# Side-chain swaps in a minibinder against the mRNA interferase HigB

The target was HigB from Thermodesulfobacteriota, an mRNA interferase of the kind found in bacterial toxin–antitoxin systems.

Target sequence, possibly one domain of the protein: MVVNVISTKTLNAYRNCYPEADQALRTWLVIMKKSNFKHFSELKQIFGSADLITNDVIVFNIKGNHFRLIVNIDFLRQSAYVKWFGRHKDYNKINPSEVKHEYPPC

Starting binder, a helical design of 81 residues: NNESEEEVALEILSGFIDVLGDDYDKYLKKLKRKFLKGEMDKEESDLLSEMVEAHYSPEEMEKYIELVGKMLELISRKANQ

Structure prediction before any mutation:
């Protein structure tokens, strides 16, 4: 089971900051809570557009090309930490492997 | 929240479309269209109806998580047909 520990305060802040993505982020969270991904390959079978940036940083597409979600996932410990969420244009300005945990700008 | 059951169902389907898109996009968009036309099969309709009932209920959140698992399994099966 992936995700027993999530910074829900951060995720909720992003949902409030981007209300057009609220339902999508809720759906993402619930899928993560129900799923048992032992490796990235299993996660990618569900999230076909997800990219593995490093061994523990994964980028998800949310609402097609409109948004990106950066998450640190430890498959062994079954934990996930939301690091960053934002629009595609803002994602192009960052290095996802180096981004630190960040609250939304709003 | 005073959303109709139809609005909640569309939000649920749109959430899966918005998150799963690529590999499942054709089936999920077809399912949304079938919902709007009243053409869903019994398995699809029964599951979506249960999800609508549990969608915003805090008391049923664990049930909703389980229903998402069933929906993912159904999507996987139907997308390969």

The site on HigB comprised a helical face from Gln23 to Lys34, the segment from Lys44 to Ser49, and the region around Lys63. It mixed nonpolar side chains, including Val30, Ile31, Ile46 and Phe47, with polar and positively charged ones.

All structures and binding outcomes here were computed predictions, and none was measured in an experiment. Each step compared a variant with the parent sequence, meaning the best design up to that point. Swaps always refer to the binder.

## Step 1: p.Ser76Ile

Here p.Ser76Ile was examined, and predicted binding to the target was greatly diminished by it.

On the binder's third helix, Ser76 had no steady partner, whereas isoleucine reached target Ile46. However, binder Tyr64, Ile65 and Leu72 lost contact with target Val30, Lys33 and Ile31, respectively. The new contact may have come at the cost of the helix's overall fit. The parent sequence was retained.

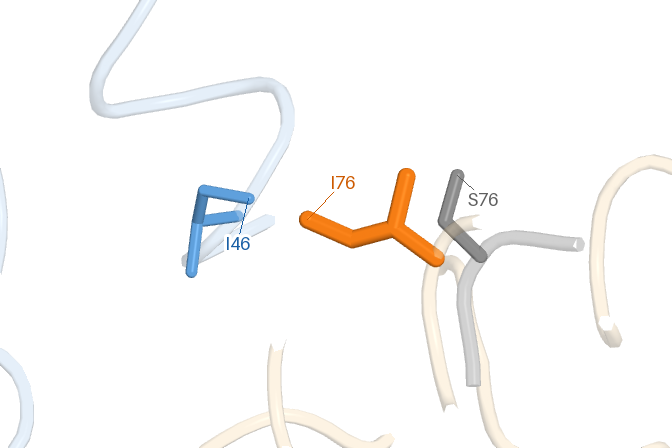
The p.Ser76Ile swap beside target Ile46, with the old side chain gray, the new one orange and the target residue blue. Throughout, dashed lines are the polar contacts of just the one model drawn; only those that persist from model to model count as bonds in the text.

## Step 2: p.Phe16Arg and p.Leu20Gly

The variant carrying p.Phe16Arg and p.Leu20Gly was predicted to bind far less tightly than the parent sequence, and was dropped.

On the binder's first helix, Phe16 had rested against target Thr27 and Ile31, and Leu20 against target Ile31, Ile46 and Phe47. The variant could not be placed reliably on HigB. Adding a charge and removing a side chain plausibly spoiled this hydrophobic patch, although the two effects could not be separated.

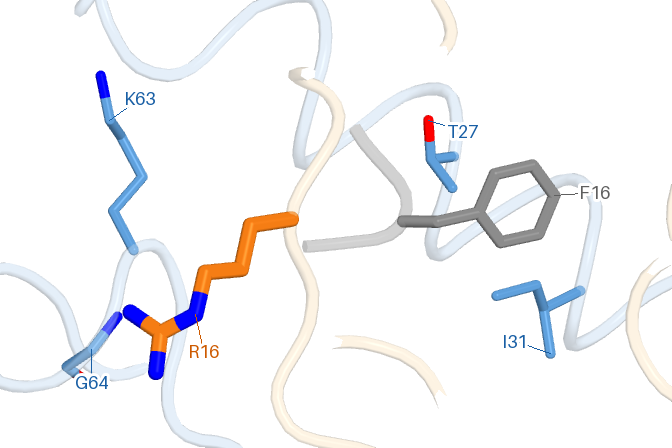
The p.Phe16Arg swap, overlaid on the earlier design's pose, near target Thr27, Ile31, Lys63 and Gly64.

## Step 3: p.His55Met

The p.His55Met variant was built from the same parent sequence and was modelled as much the weaker binder.

His55, on the binder's second helix, had hydrogen-bonded to target Arg26, partly through backbone atoms. Methionine merely lay against that arginine. Its side chain is a poor hydrogen-bonding partner, which probably explained the loss. Histidine stayed.

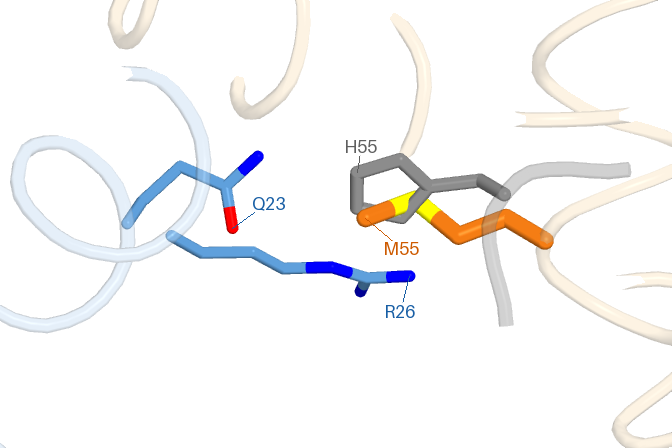
The p.His55Met swap with target Gln23 and Arg26.

## Step 4: p.Asp23Asn and p.Met61Glu

Applied together, p.Asp23Asn and p.Met61Glu favored predicted binding, and both entered the parent sequence.

On the binder's first helix, Asp23 had only grazed target Gln45 and Gly48. Asparagine, whose amide can donate hydrogen bonds, engaged the backbone of target Lys44 and Gln45. On the third helix, Met61 had skimmed target Arg26 and Val30, while glutamate formed a salt bridge with that arginine. Binder Asp18 also gained a salt bridge to target Lys63, and binder Tyr24 met target Ile46. This step alone could not divide the credit.

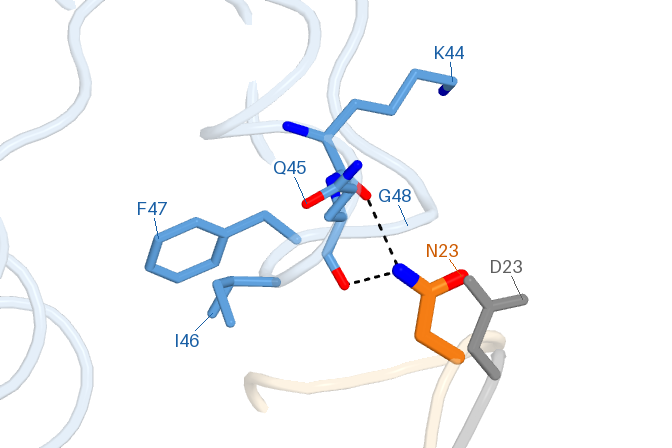
The p.Asp23Asn swap beside target Lys44 through Gly48.

## Step 5: p.Ser76Ile

In this updated binder, p.Ser76Ile boosted predicted binding and was carried forward.

Isoleucine again reached target Ile46 where serine had lacked a partner. Binder Leu20 gained contact with target Phe47, and binder Asp22 with target Gly48 and Ser49, although binder Phe16 and Leu72 loosened from target Ile31. The same swap had been costly in step 1, so its value depended on context. Perhaps the new polar links steadied the binder enough to accommodate it.

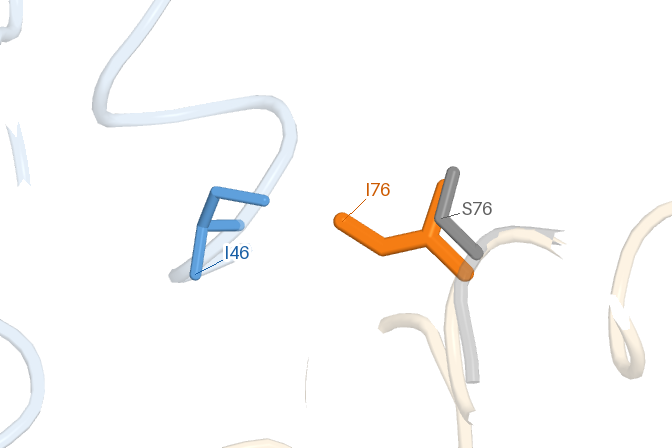
The p.Ser76Ile swap next to target Ile46.

## Step 6: p.Glu61Leu

Once p.Glu61Leu was made, the binder was expected to bind far worse.

The salt bridge from binder Glu61 to target Arg26 gave way to a glancing contact. Neither leucine nor the earlier methionine could pair with the arginine's charge, suggesting that the carboxylate was what mattered. Glutamate was kept.

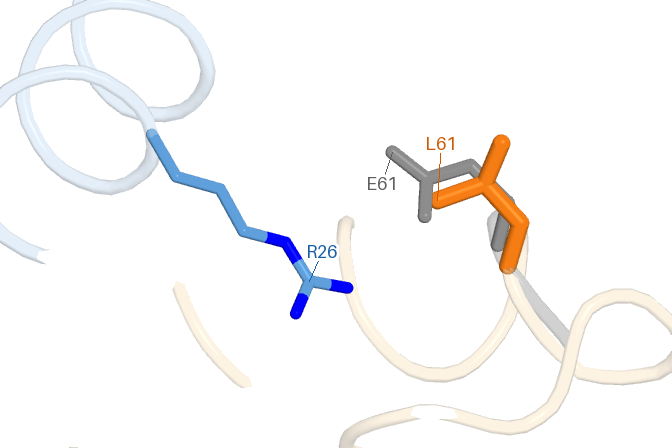
The p.Glu61Leu swap with target Arg26.

## Step 7: p.Leu72Ile

This step examined p.Leu72Ile, which diminished predicted binding and was set aside.

Leu72, on the binder's third helix, had only brushed target Ile31 and Ile46, while isoleucine settled against Ile31. That added contact did not explain the decline.

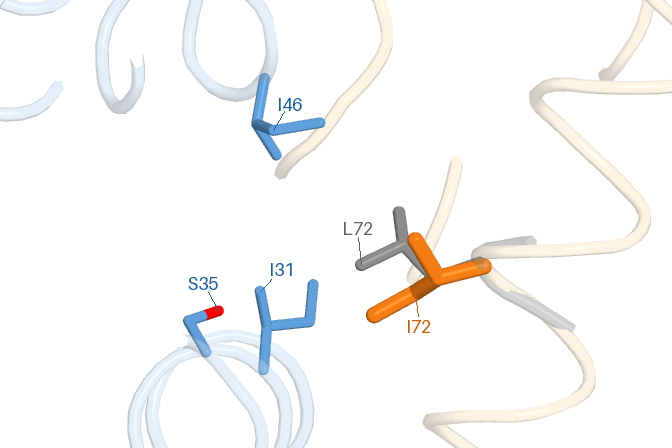
The p.Leu72Ile swap among target Ile31, Ser35 and Ile46.

## Step 8: p.Val68Phe

The modelled complex with the p.Val68Phe variant was far less tight than that with the parent sequence.

Val68, also on the binder's third helix, had sat against target Val30. Phenylalanine reached target Thr27 as well, and binder Phe16 and Leu72 regained target Ile31. More contact was evidently no guarantee of improvement. The ring may have been too bulky, though the contacts did not establish this. Valine remained.

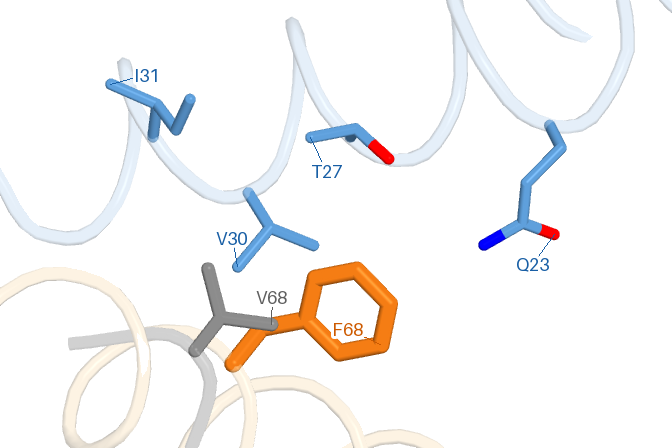
The p.Val68Phe swap with target Gln23, Thr27, Val30 and Ile31.

## Step 9: p.Asp18Ile and p.His55Tyr

A variant with p.Asp18Ile and p.His55Tyr was built from the parent sequence. It was predicted to be much the weaker binder and was discarded.

Asp18, on the binder's first helix, had contacted target Ala24 and Lys63, sharing a backbone hydrogen bond with the latter. Binder His55 had hydrogen-bonded to target Gln23 and Arg26. No dependable arrangement emerged for the variant, so its contacts were unknown. Disruption of either polar anchor, or both, was a plausible cause.

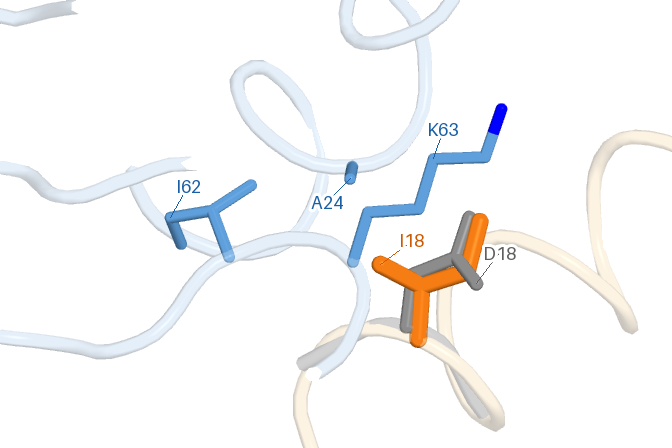
The p.Asp18Ile swap near target Ala24, Ile62 and Lys63.

## Step 10: p.Val68Ile

Applied to the parent sequence, p.Val68Ile strongly disfavored computed binding and was not kept.

Like valine, isoleucine lay against target Val30. Binder Leu72 gained target Ile31, but binder Leu20 lost target Phe47. Together with step 8, this suggested that even one extra carbon at binder position 68 could shift the packing elsewhere.

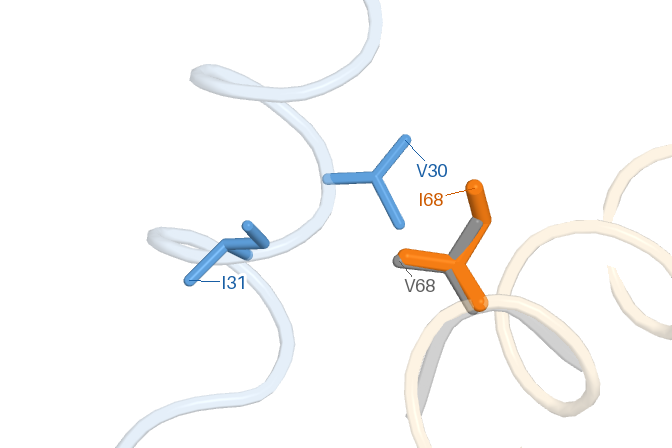
The p.Val68Ile swap beside target Val30 and Ile31.

## Step 11: p.Phe16Leu

In this binder, p.Phe16Leu reduced predicted binding.

Binder Phe16 had pressed against target Thr27, which leucine scarcely reached, and binder Leu20 again lost target Phe47. The aromatic ring probably filled space that a smaller hydrophobic side chain could not. Phenylalanine stayed.

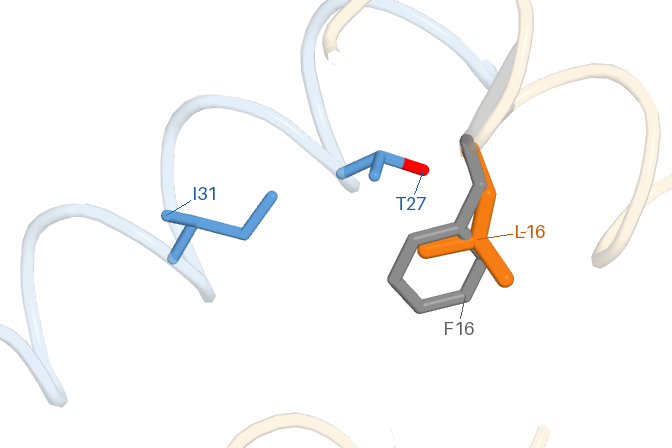
The p.Phe16Leu swap with target Thr27 and Ile31.

## Step 12: p.Glu11Lys

With p.Glu11Lys made, the binder was expected to bind better, and this variant became the parent sequence.

Glu11, on the binder's first helix, had only fleeting contact with target Gln23, whereas lysine rested against it. Lysine's long aliphatic stem may have offered a better surface. Although the charge was reversed, no new salt bridge appeared.

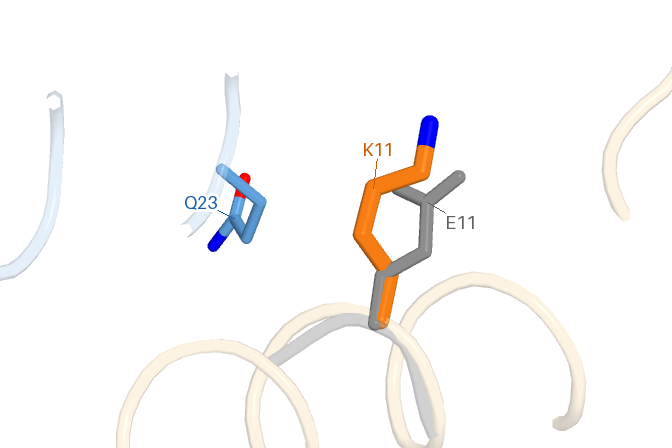
The p.Glu11Lys swap next to target Gln23.

## Step 13: p.Tyr64Glu and p.Gly69Asp

Here p.Tyr64Glu and p.Gly69Asp were examined together. Predicted binding was greatly diminished, and neither was retained.

On the binder's third helix, Tyr64 had leaned on target Arg26, and glutamate formed a salt bridge there instead. Binder Asp69 contacted target Lys34, which glycine had hardly reached, and binder Glu61 gained a salt bridge to target Lys33. However, binder His55 lost its contacts with target Gln23 and its backbone hydrogen bond with target Arg26. The new charge pairs may have drawn the binder away from that anchor, but neither swap was tested alone.

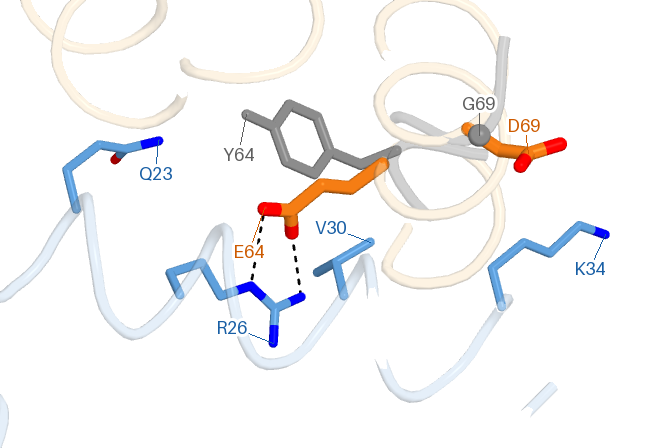
The p.Tyr64Glu and p.Gly69Asp swaps with target Gln23, Arg26, Val30 and Lys34.

## Step 14: p.Leu72Tyr

The p.Leu72Tyr variant was computed to bind far less tightly than the parent sequence.

In the current parent sequence, Leu72 contacted target Ile31. Tyrosine added target Ile46, while binder Leu20 lost target Ile46 and Phase47. Target Gln23 also exchanged its hydrogen bond with binder His55 for one with binder Tyr64. The large ring possibly displaced the first helix from the hydrophobic patch. Leucine was kept.

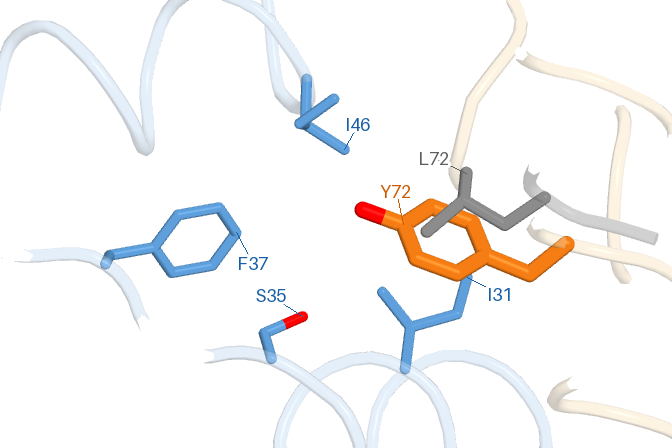
The p.Leu72Tyr swap among target Ile31, Ser35, Phe37 and Ile46.

## Step 15: p.Gly15Thr

Built from the parent sequence, the p.Gly15Thr variant was predicted to be by far the weaker binder.

Gly15, on the binder's first helix, had lightly touched target Gln23, Ala24 and Thr27. Threonine made fuller contact with Gln23 and Thr27, and binder Leu20 gained a backbone hydrogen bond to target Gly48. Yet binder Lys11 lost target Gln23, and binder Asp18 lost target Ala24 and its salt bridge to target Lys63. Glycine, which was retained, probably allowed the helices to approach closely.

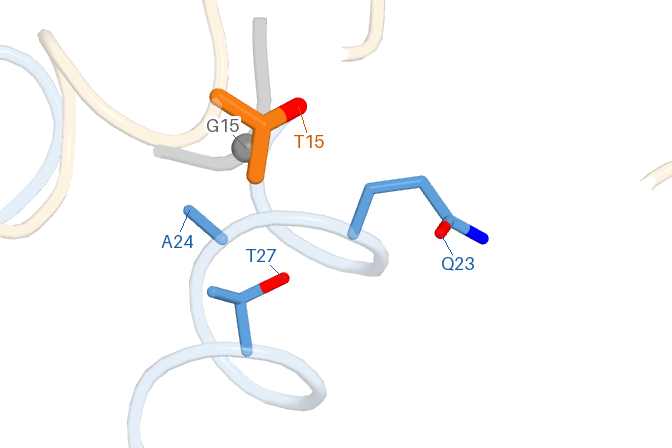
The p.Gly15Thr swap with target Gln23, Ala24 and Thr27.

## Step 16: p.Asn23His

Applied to the parent sequence, p.Asn23His was roughly neutral for predicted binding and was not adopted.

Binder Asn23 had hydrogen-bonded to the backbone of target Lys44 and Gln45, while histidine lay against target Gln45 and Gly48. Either this packing compensated or the hydrogen bonds had contributed little.

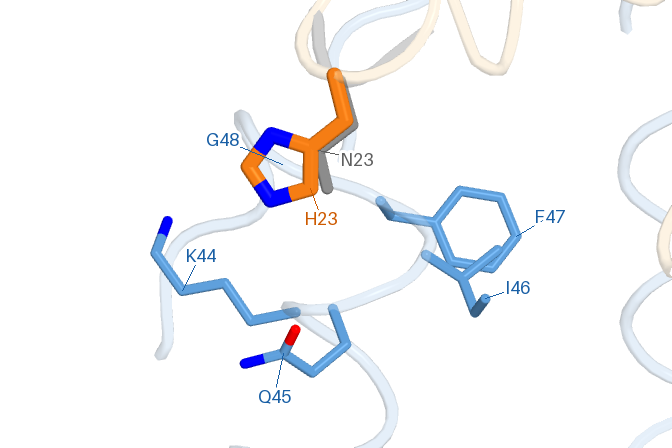
The p.Asn23His swap beside target Lys44 through Gly48.

## Step 17: p.Ile17Met

In this binder, p.Ile17Met did not appreciably alter predicted binding, and the parent sequence stood.

Neither side chain at this first-helix position had a lasting target contact. Binder Phe16 and Leu72 gained contacts while binder Asp18 and Leu20 lost some, and these shifts may have cancelled out.

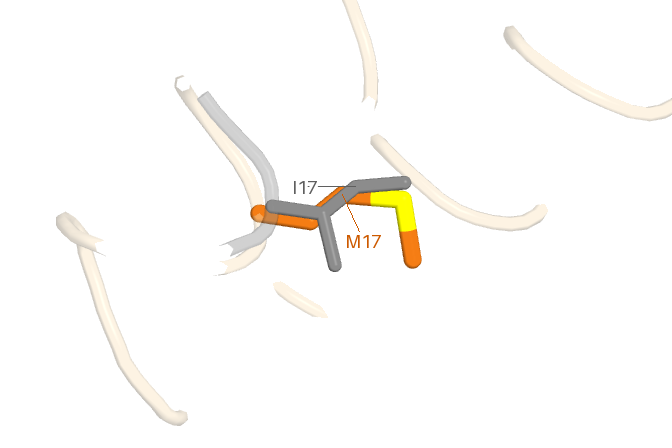
The p.Ile17Met swap, with no target residue near enough to be drawn.

## The resulting design

The best design was that of step 12, carrying p.Glu11Lys, p.Asp23Asn, p.Met61Glu and p.Ser76Ile. Its interface was modelled with confidence, and its predicted binding was far better than that of the start.

Final sequence: NNESEEEVALKILSGFIDVLGDNYDKYLKKLKRKFLKGEMDKEESDLLSEMVEAHYSPEEEEKYIELVGKMLELIIRKANQ

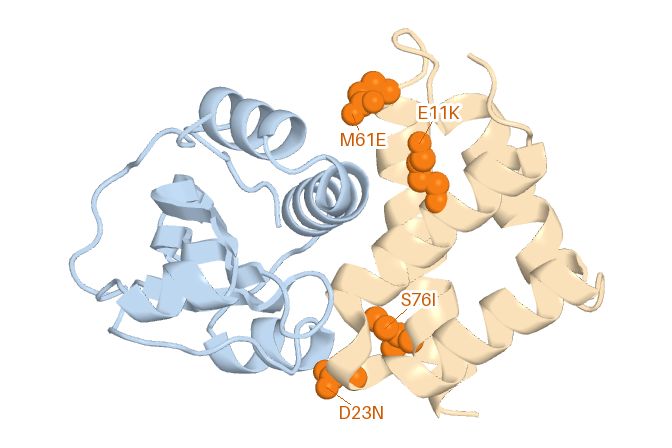
The whole final complex, with the target pale blue, the binder pale orange and the side chains that differ from the start as orange spheres.

## What HigB wanted from a binder

The predictions favored a closely fitted hydrophobic center. On the binder's first helix, aromatic Phe16 and aliphatic Val19 and Leu20 covered target Thr27, Trp28, Ile31, Ile46 and Phe47, although Val19 was never varied. On the third helix, Val68, Leu72 and Ile76 met target Val30, Ile31 and Ile46, with Ile76 helping only after the swaps of step 4.

Around that center, they favored polar partners: an acid at binder position 61 for target Arg26, histidine at 55 for target Gln23 and Arg26, and lysine over glutamate at 11. Binder Asp18 and Glu66 paired with target Lys63 and Lys34, though neither was tested alone. Binder position 23 accepted asparagine or histidine, and 17 accepted isoleucine or methionine.

The predictions argued against added bulk at binder positions 15, 68 and 72, isoleucine at 72, a smaller side chain at 16, and nonpolar replacements at 55 or 61. A new contact or salt bridge was often a poor trade when established contacts were lost elsewhere.